A nanobody against a NifU N-terminal domain protein

The starting design is a 113-residue nanobody set against helices and loops of its target, a NIF system FeS cluster assembly NifU N-terminal domain-containing protein from Rhodospirillales. All structures and binding effects here are computed, not measured.

Target sequence: MIDNIYNKDVIRLAANISGLEQIDNACSRISLRSPLCGSSIEVAIVVKDTIITGYSQKITACALGQASASIMANAVKGKSRNNIITVRDQVKVMLNSGVINFEPDWIQLACLLPAREAKARHGAILLPFDAVLKAFGECENN

Starting nanobody: QVQLQESGGGLVQAGGSLRLSCAASGNIFSNNAMGWYRQAPGKEREFVAAIGASGLPGYADSVKGRFTISRDNAKNTVYLQMNSLKPEDTAVYYCASATNGYWGQGTQVTVSS

Predicted structure:
């Protein structure tokens, strides 16, 4: 059971997190903390023509949160706010009901399905998505 | 250009089985999640199944228990075993990779009642 949650795909993603280099031209820099699990993330984004063109992150989380952040960093460039809302909602559906429905760019998120049984970890998994959406909102206000 | 190539579609009666294959290049297959999607006439393309690089599978609710996704890493190939087929499974089936959003050209599956 626990081995399924921290499977080889999760471990590989957590070990290979990208987007750690600081960017200087971000229109928004957001820090969020998950109140239930204590995980935190800082994201910085660049938005041009309603599309994310730059991304930077710092994540403090278990391997599940690190894998989620890794997937975000790999896929986020080229995405609109609505793209991120859609995938976040799909992650919530997967974690709550076991139903998987991801576009190909996000298909690696399916490796997090076993974490459905670890409700205390759901906040860490959603954190990169929530942070990007909050950051997107700040870019739109500027 | 190395591509994704689906095969194994066809016409089958309800209750029957088919096995789809998708051959992929090493650069889009290795260490990547692979997936199957389908599109029925007049409907949006929908997720069917995914498999992680380690072999961990995931399924849409509508196919869970009837379809099995698997992969052969030595052959850079992903499979979809489809059992207990229903007319509503009729669609063009597409193989996909997480890397750069590559899609295959699709293979037609038709399930007659």
């Amino acid at each position: 059971m626990i081995d399924n949650i921290y499977n080889k795909d999760v471990i590989r993603l957590a070990a290979n997190i990208s987007g750690l280099e600081q960017i200087d031209n971000a229109c928004s820099r957001i820090s969020l903390r998950s109140p239930l699990c204590g995980s935190s993330i800082e994201v910085a984004i660049v938005v041009k023509d309603t599309i994310i063109t730059g991304y930077s992150q710092k994540i403090t989380a278990c391997a599940l949160g690190q894998a989620s952040a890794s997937i975000m960093a790999n896929a986020v460039k080229g995405k609109s706010r609505n793209n991120i809302i859609t995938v976040r909602d799909q992650v919530k559906v997967m974690l709550n009901s076991g139903v998987i429905n991801f576009e190909p760019d996000w298909i690696q998120l399916a490796c997090l399905l076993p974490a459905r049984e670890a409700k205390a970890r759901h906040g860490a998994i959603l954190l990169p998505f929530d942070a990007v959406l909050k950051a997107f909102g700040e870019c739109e206000n500027n | 250009q190395v591509q994704l190539q689906e095969s194994g579609g066809g016409l089958v009666q309800a209750g029957g089985s088919l096995r789809l294959s998708c051959a992929a290049s090493g650069n889009i297959f290795s260490n990547n999640a692979m997936g199957w999607y389908r599109q029925a006439p007049g409907k949006e393309r929908e997720f069917v199944a995914a498999i992680g690089a380690s072999g961990l599978p995931g399924y849409a609710d509508s196919v869970k228990g009837r379809f099995t996704i698997s992969r052969d890493n030595a052959k850079n190939t992903v499979y979809l075993q489809m059992n207990s087929l229903k007319p509503e499974d009729t669609a063009v089936y597409y193989c996909a990779s997480a890397t750069n959003g590559y899609w295959g050209q699709g293979t037609q599956v038709t399930v007659s009642s």

Numbering is sequential along each chain, without an antibody scheme. The binder's framework residues Tyr37, Phe47 and Trp103 rest on the target loop running from Ile100 to Pro104. Its Ala33, Ala50 and Ala98 meet the helix bearing target Ile107 and Gln108, while CDR2 reaches target Lys8 and Asp9. Each candidate is compared with the parent sequence, the best design up to that point.

The first candidate combines G35W in CDR1 with A50V in CDR2. Binder Gly35 grazes target Ile107, and Ala50 packs against it. The pair greatly weakens predicted affinity and is dropped. No reliable pose emerges, possibly because the added bulk crowds Ile107, though neither replacement can be blamed alone.

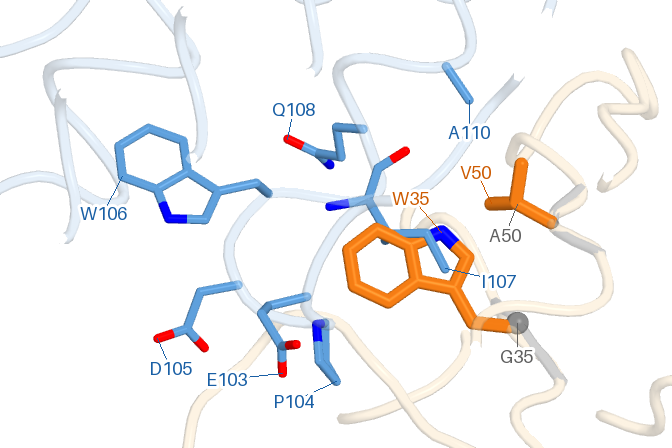
G35W and A50V laid onto the parent's pose near target Pro104, Ile107 and Gln108, with old side chains gray, new ones orange and target residues blue. Here and below, any dashes link polar atoms that lie close in one sampled model; the description keeps to bonds found in a majority of the models.

N31Q lengthens a CDR1 amide that brushes target Arg12 and Gln108. With it, the modelled association seems to hold, and the parent sequence stays. Gln31 keeps only a faint contact with Gln108, suggesting a peripheral position.

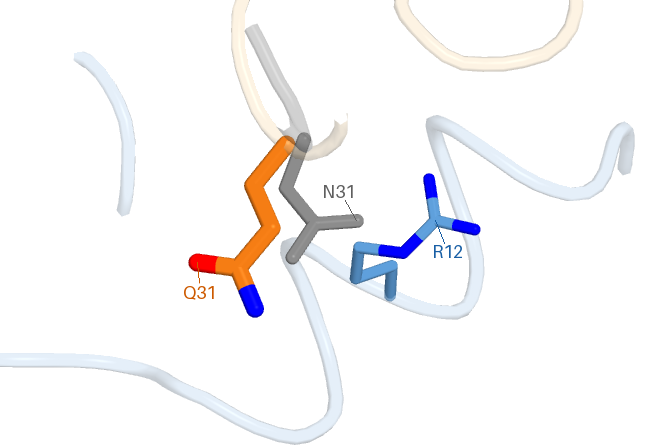
N31Q beside target Arg12.

A98L enlarges the CDR3 alanine that rests on target Gln108. The variant is predicted to engage the target far less strongly than the parent sequence and is discarded. It cannot be placed with confidence; leucine may need more room than this site offers.

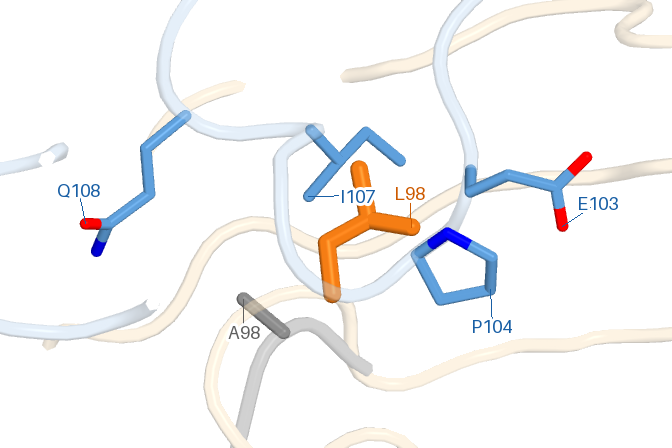
A98L laid onto the parent's pose near target Pro104, Ile107 and Gln108.

The next candidate pairs A98V with N32E, which replaces a CDR1 asparagine lying lightly against the same target Gln108. Computed affinity falls sharply, and neither is kept. Without a dependable pose or separate variants, the effects of the branched valine and the new negative charge cannot be told apart.

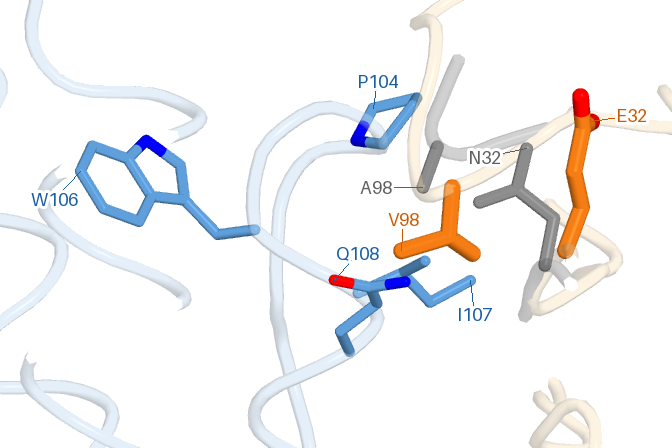
N32E and A98V laid onto the parent's pose near target Pro104, Ile107 and Gln108.

A98F puts an aromatic side chain in place of the methyl group facing target Gln108. The modelled association seems to deteriorate greatly, so alanine remains. Again no convincing pose forms, consistent with limited space beside the helix.

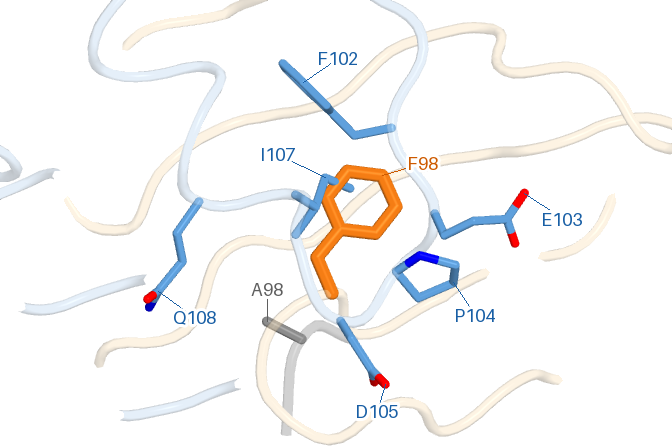
A98F laid onto the parent's pose near target Phe102, Pro104 and Gln108.

N100P replaces a CDR3 asparagine that just reaches target Asp105. This variant is predicted to engage the target more strongly and becomes the parent sequence. Pro100 makes no lasting target contact, but binder Ala98 now packs against target Ile107. Proline restricts the backbone, so the benefit may come from shaping the loop.

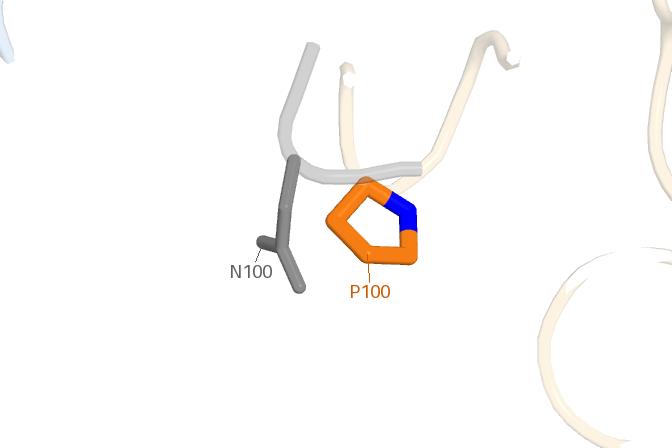
N100P, with no target residue close enough to be drawn.

Y59D exchanges a CDR2 tyrosine, in marginal contact with target Ile100, for a small acid. Predicted affinity stays about as it is, and the replacement is not adopted. Aspartate skims Ile100 too, so the ring probably contributes little.

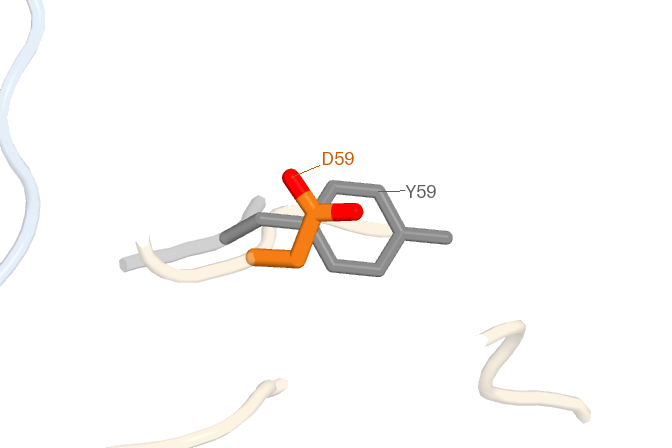
Y59D, with no target residue near enough to appear.

G58Y adds a ring to the neighboring glycine, which also only grazes target Ile100. The modelled association seems to improve greatly, and G58Y joins the parent sequence. Tyr58 lies against target Ala110 and Cys111 and hydrogen-bonds to target Asp9. Other contacts shift: target Ile107 trades binder Ala33 for Phe47 and Ala50, while binder Ala53 loses its backbone hydrogen bond to Asp9 and settles against target Arg12. The ring plausibly covers helix surface that glycine cannot reach.

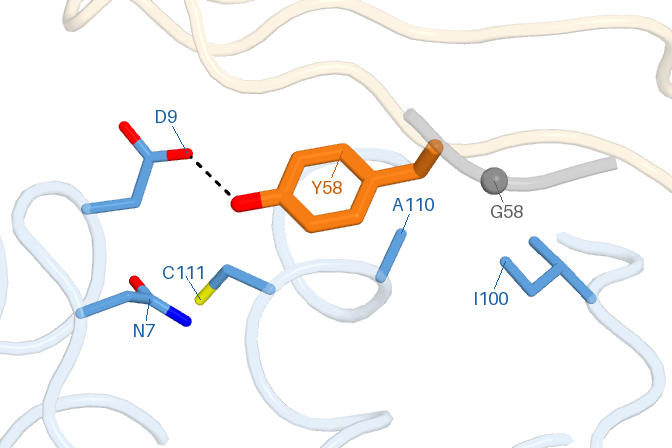
G58Y among target Asp9, Ile100, Ala110 and Cys111.

G52M and A53P come together in CDR2, where the glycine brushes target Asp9 and the alanine leans on target Arg12. The variant is predicted to bind more strongly than the parent sequence, and both are carried forward. Met52 spans target Asp9, Gln108 and Cys111, and Pro53 keeps the Arg12 contact. Binder Tyr58 gains packing against target Ile100 but loses its hydrogen bond, which therefore seems dispensable. Methionine may fill a gap while proline stiffens the loop, but their shares are unresolved.

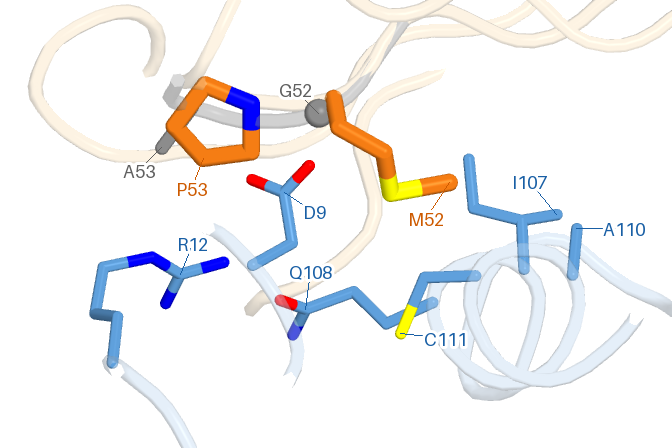
G52M and A53P near target Asp9, Arg12, Gln108 and Cys111.

P53H replaces that proline on target Arg12, while S97V alters a CDR3 serine at the edge of target Pro104. Together they weaken predicted affinity and are set aside. His53 only skims Asp9 and Arg12, and Val97 stays marginal. Binder Asn31 gains a hydrogen bond to Arg12, but binder Ala33 leaves target Gln108 and binder Gly101 loses a backbone hydrogen bond to target Asp105. Either replacement might disturb how the loops sit.

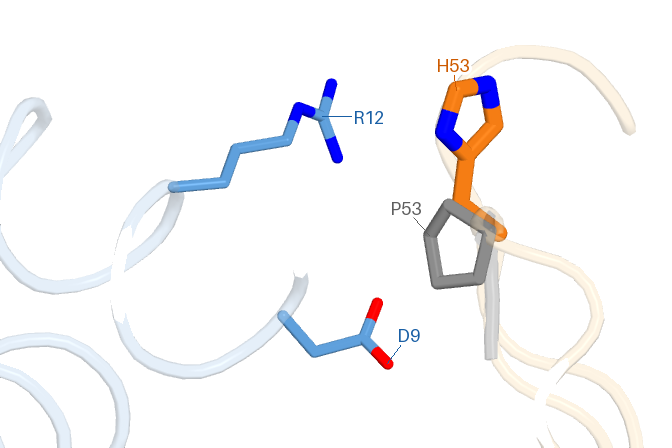
P53H beside target Asp9 and Arg12.

Another candidate joins S54K to Y58L. Binder Ser54 touches target Lys8 and hydrogen-bonds to Asp9 through both backbone and side chain; Tyr58 covers target Ile100, Ala110 and Cys111. The computed association seems to deteriorate, and the parent sequence stands. Lys54 lies along Lys8, Asp9 and Arg12 but keeps only the backbone bond. Leu58 gives up Cys111, which binder Leu56 picks up, and binder Gly101 again loses its bond. Removing either the serine hydroxyl or the broad ring could explain the decline.

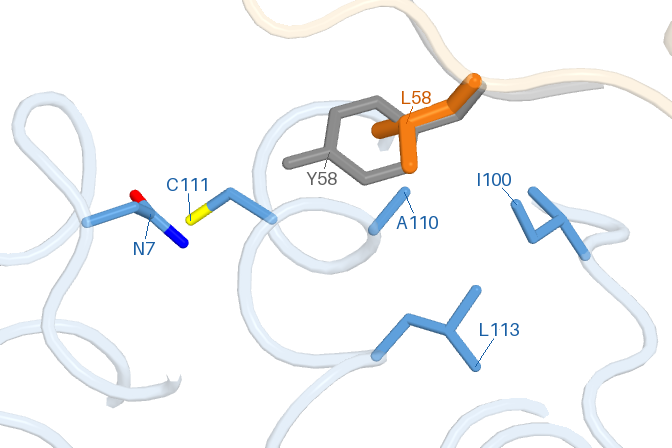
Y58L near target Ile100, Ala110 and Cys111.

L56V shortens a CDR2 leucine resting on target Asn7. The variant is expected to engage the target about as strongly as the parent sequence, which is retained. Val56 loses that packing and merely brushes target Asp9, so the Asn7 contact appears to matter little.

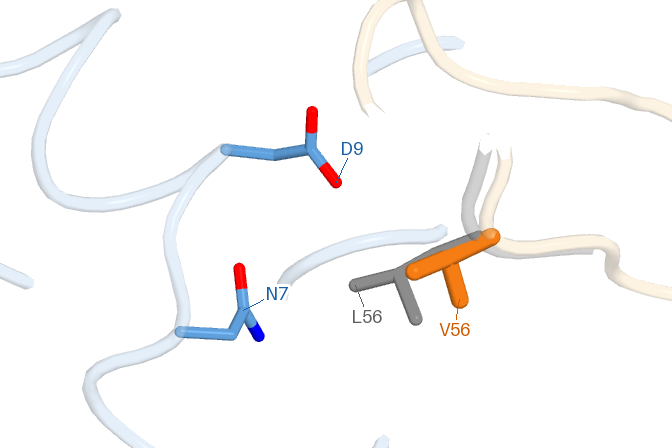
L56V beside target Asn7 and Asp9.

L56R changes the same leucine, together with A98S at an alanine now only lightly touching target Pro104, Asp105 and Ile107. The pair leaves predicted affinity essentially unchanged and is not taken up. Arg56 still lies against Asn7, and Ser98 packs against Ile107. Serine is presumably small enough to fit where leucine and phenylalanine do not.

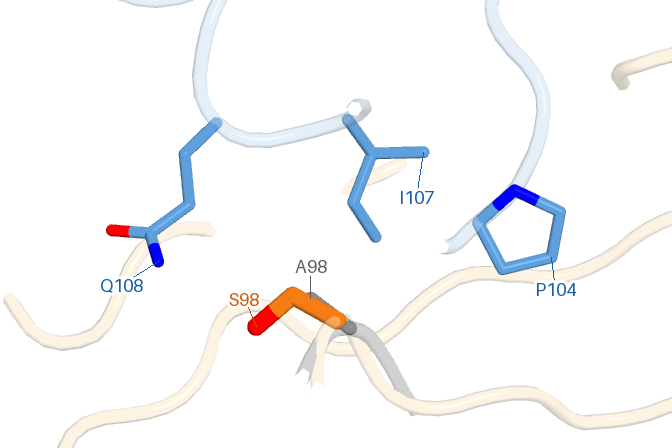
A98S near target Pro104, Ile107 and Gln108.

S54R, on its own, replaces the serine that touches target Lys8 and bonds to Asp9. With it, the modelled association seems to weaken, so serine stays. Arg54 loses those contacts and brings its positive charge close to target Arg12. Although Asp9 is acidic, its basic neighbors probably make this patch a poor partner for a long cation.

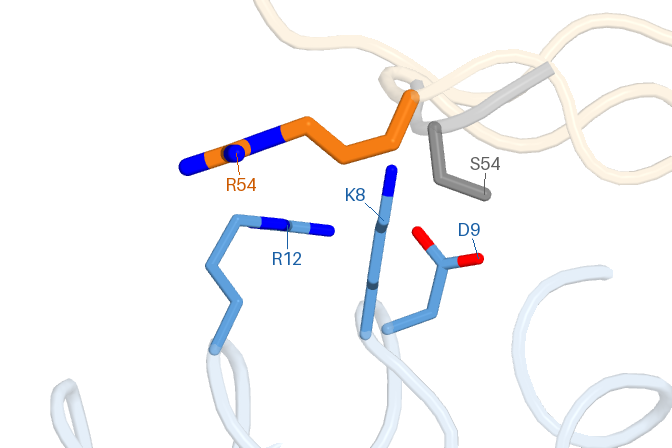
S54R among target Lys8, Asp9 and Arg12.

M52G removes the methionine spanning target Asp9, Gln108 and Cys111, while A98T enlarges the alanine near target Pro104, Asp105 and Ile107. The variant is predicted to bind less strongly than the parent sequence and is dropped. Gly52 scarcely reaches Asp9, and binder Pro53 loses its packing against target Arg12. Thr98 touches Gln108 and hydrogen-bonds to the backbone of Pro104 and Asp105, so a modest polar branch can apparently be accommodated. Lost methionine packing is a likely cause, though it is not isolated.

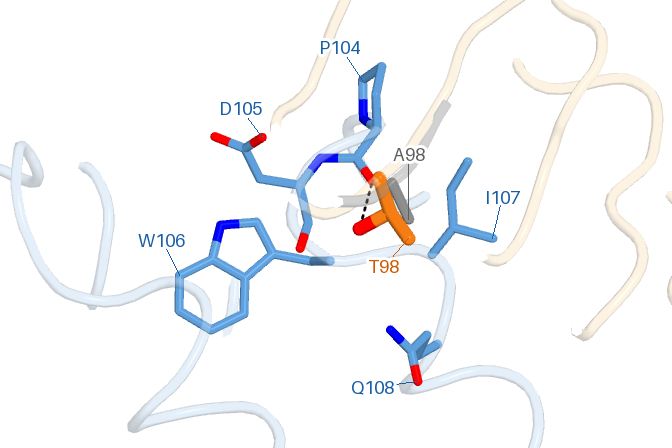
A98T near target Pro104, Asp105 and Gln108.

M52H and S54K replace the bridging methionine and the hydrogen-bonding serine, both in contact with target Asp9. The pair greatly weakens predicted affinity, and neither is kept. His52 retains methionine's partners, adds target Ala110 and bonds to the backbone of target Ile107. Lys54 loses the Asp9 bonds and presses against the like-charged target Arg12, while binder Ala33 leaves target Gln108. Repulsion and the cost of burying a polar ring may both contribute, but the contacts alone do not explain so large a loss.

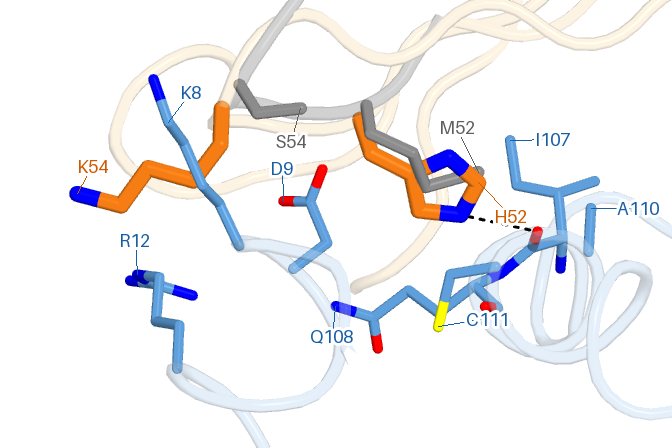
M52H and S54K near target Asp9, Arg12, Ile107 and Cys111.

The best design overall carries G52M, A53P, G58Y and N100P. It has a confidently modelled interface and is predicted to bind far better than the start.

Final nanobody: QVQLQESGGGLVQAGGSLRLSCAASGNIFSNNAMGWYRQAPGKEREFVAAIMPSGLPYYADSVKGRFTISRDNAKNTVYLQMNSLKPEDTAVYYCASATPGYWGQGTQVTVSS

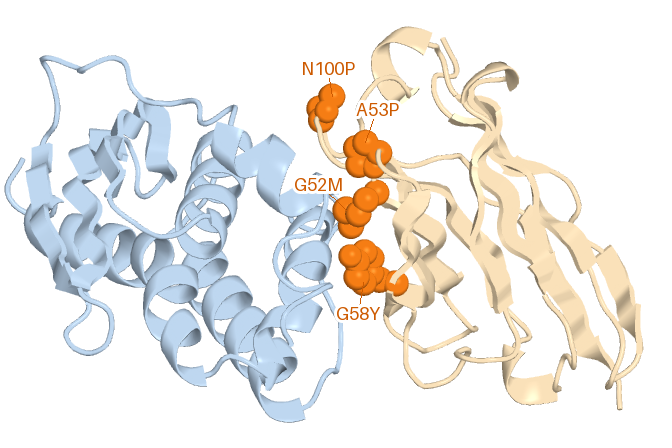
The whole final complex, with the target pale blue, the binder pale orange and side chains that differ from the start as orange spheres.

The predictions favor a binder that covers the target surface around Ile100, Ala110 and Cys111 with its CDR2. Tyrosine at binder position 58 has the clearest support, followed by methionine at 52 paired with proline at 53. Position 54 does best with serine, a small hydrogen-bond donor for target Asp9, and proline at 100 seems to help CDR3 indirectly. Binder Tyr37, Phe47, Ala96 and Trp103 hold the target loop in both the starting and final models, though alternatives there are untested. Binder positions 31, 56 and 59 tolerate the replacements tried.

The predictions disfavor long positive side chains at binder position 54, beside target Arg12, and bulky hydrophobic ones at 98, where alanine or serine fits. They also argue against enlarging positions 35 and 50 together, where the binder already lies close to target Ile107.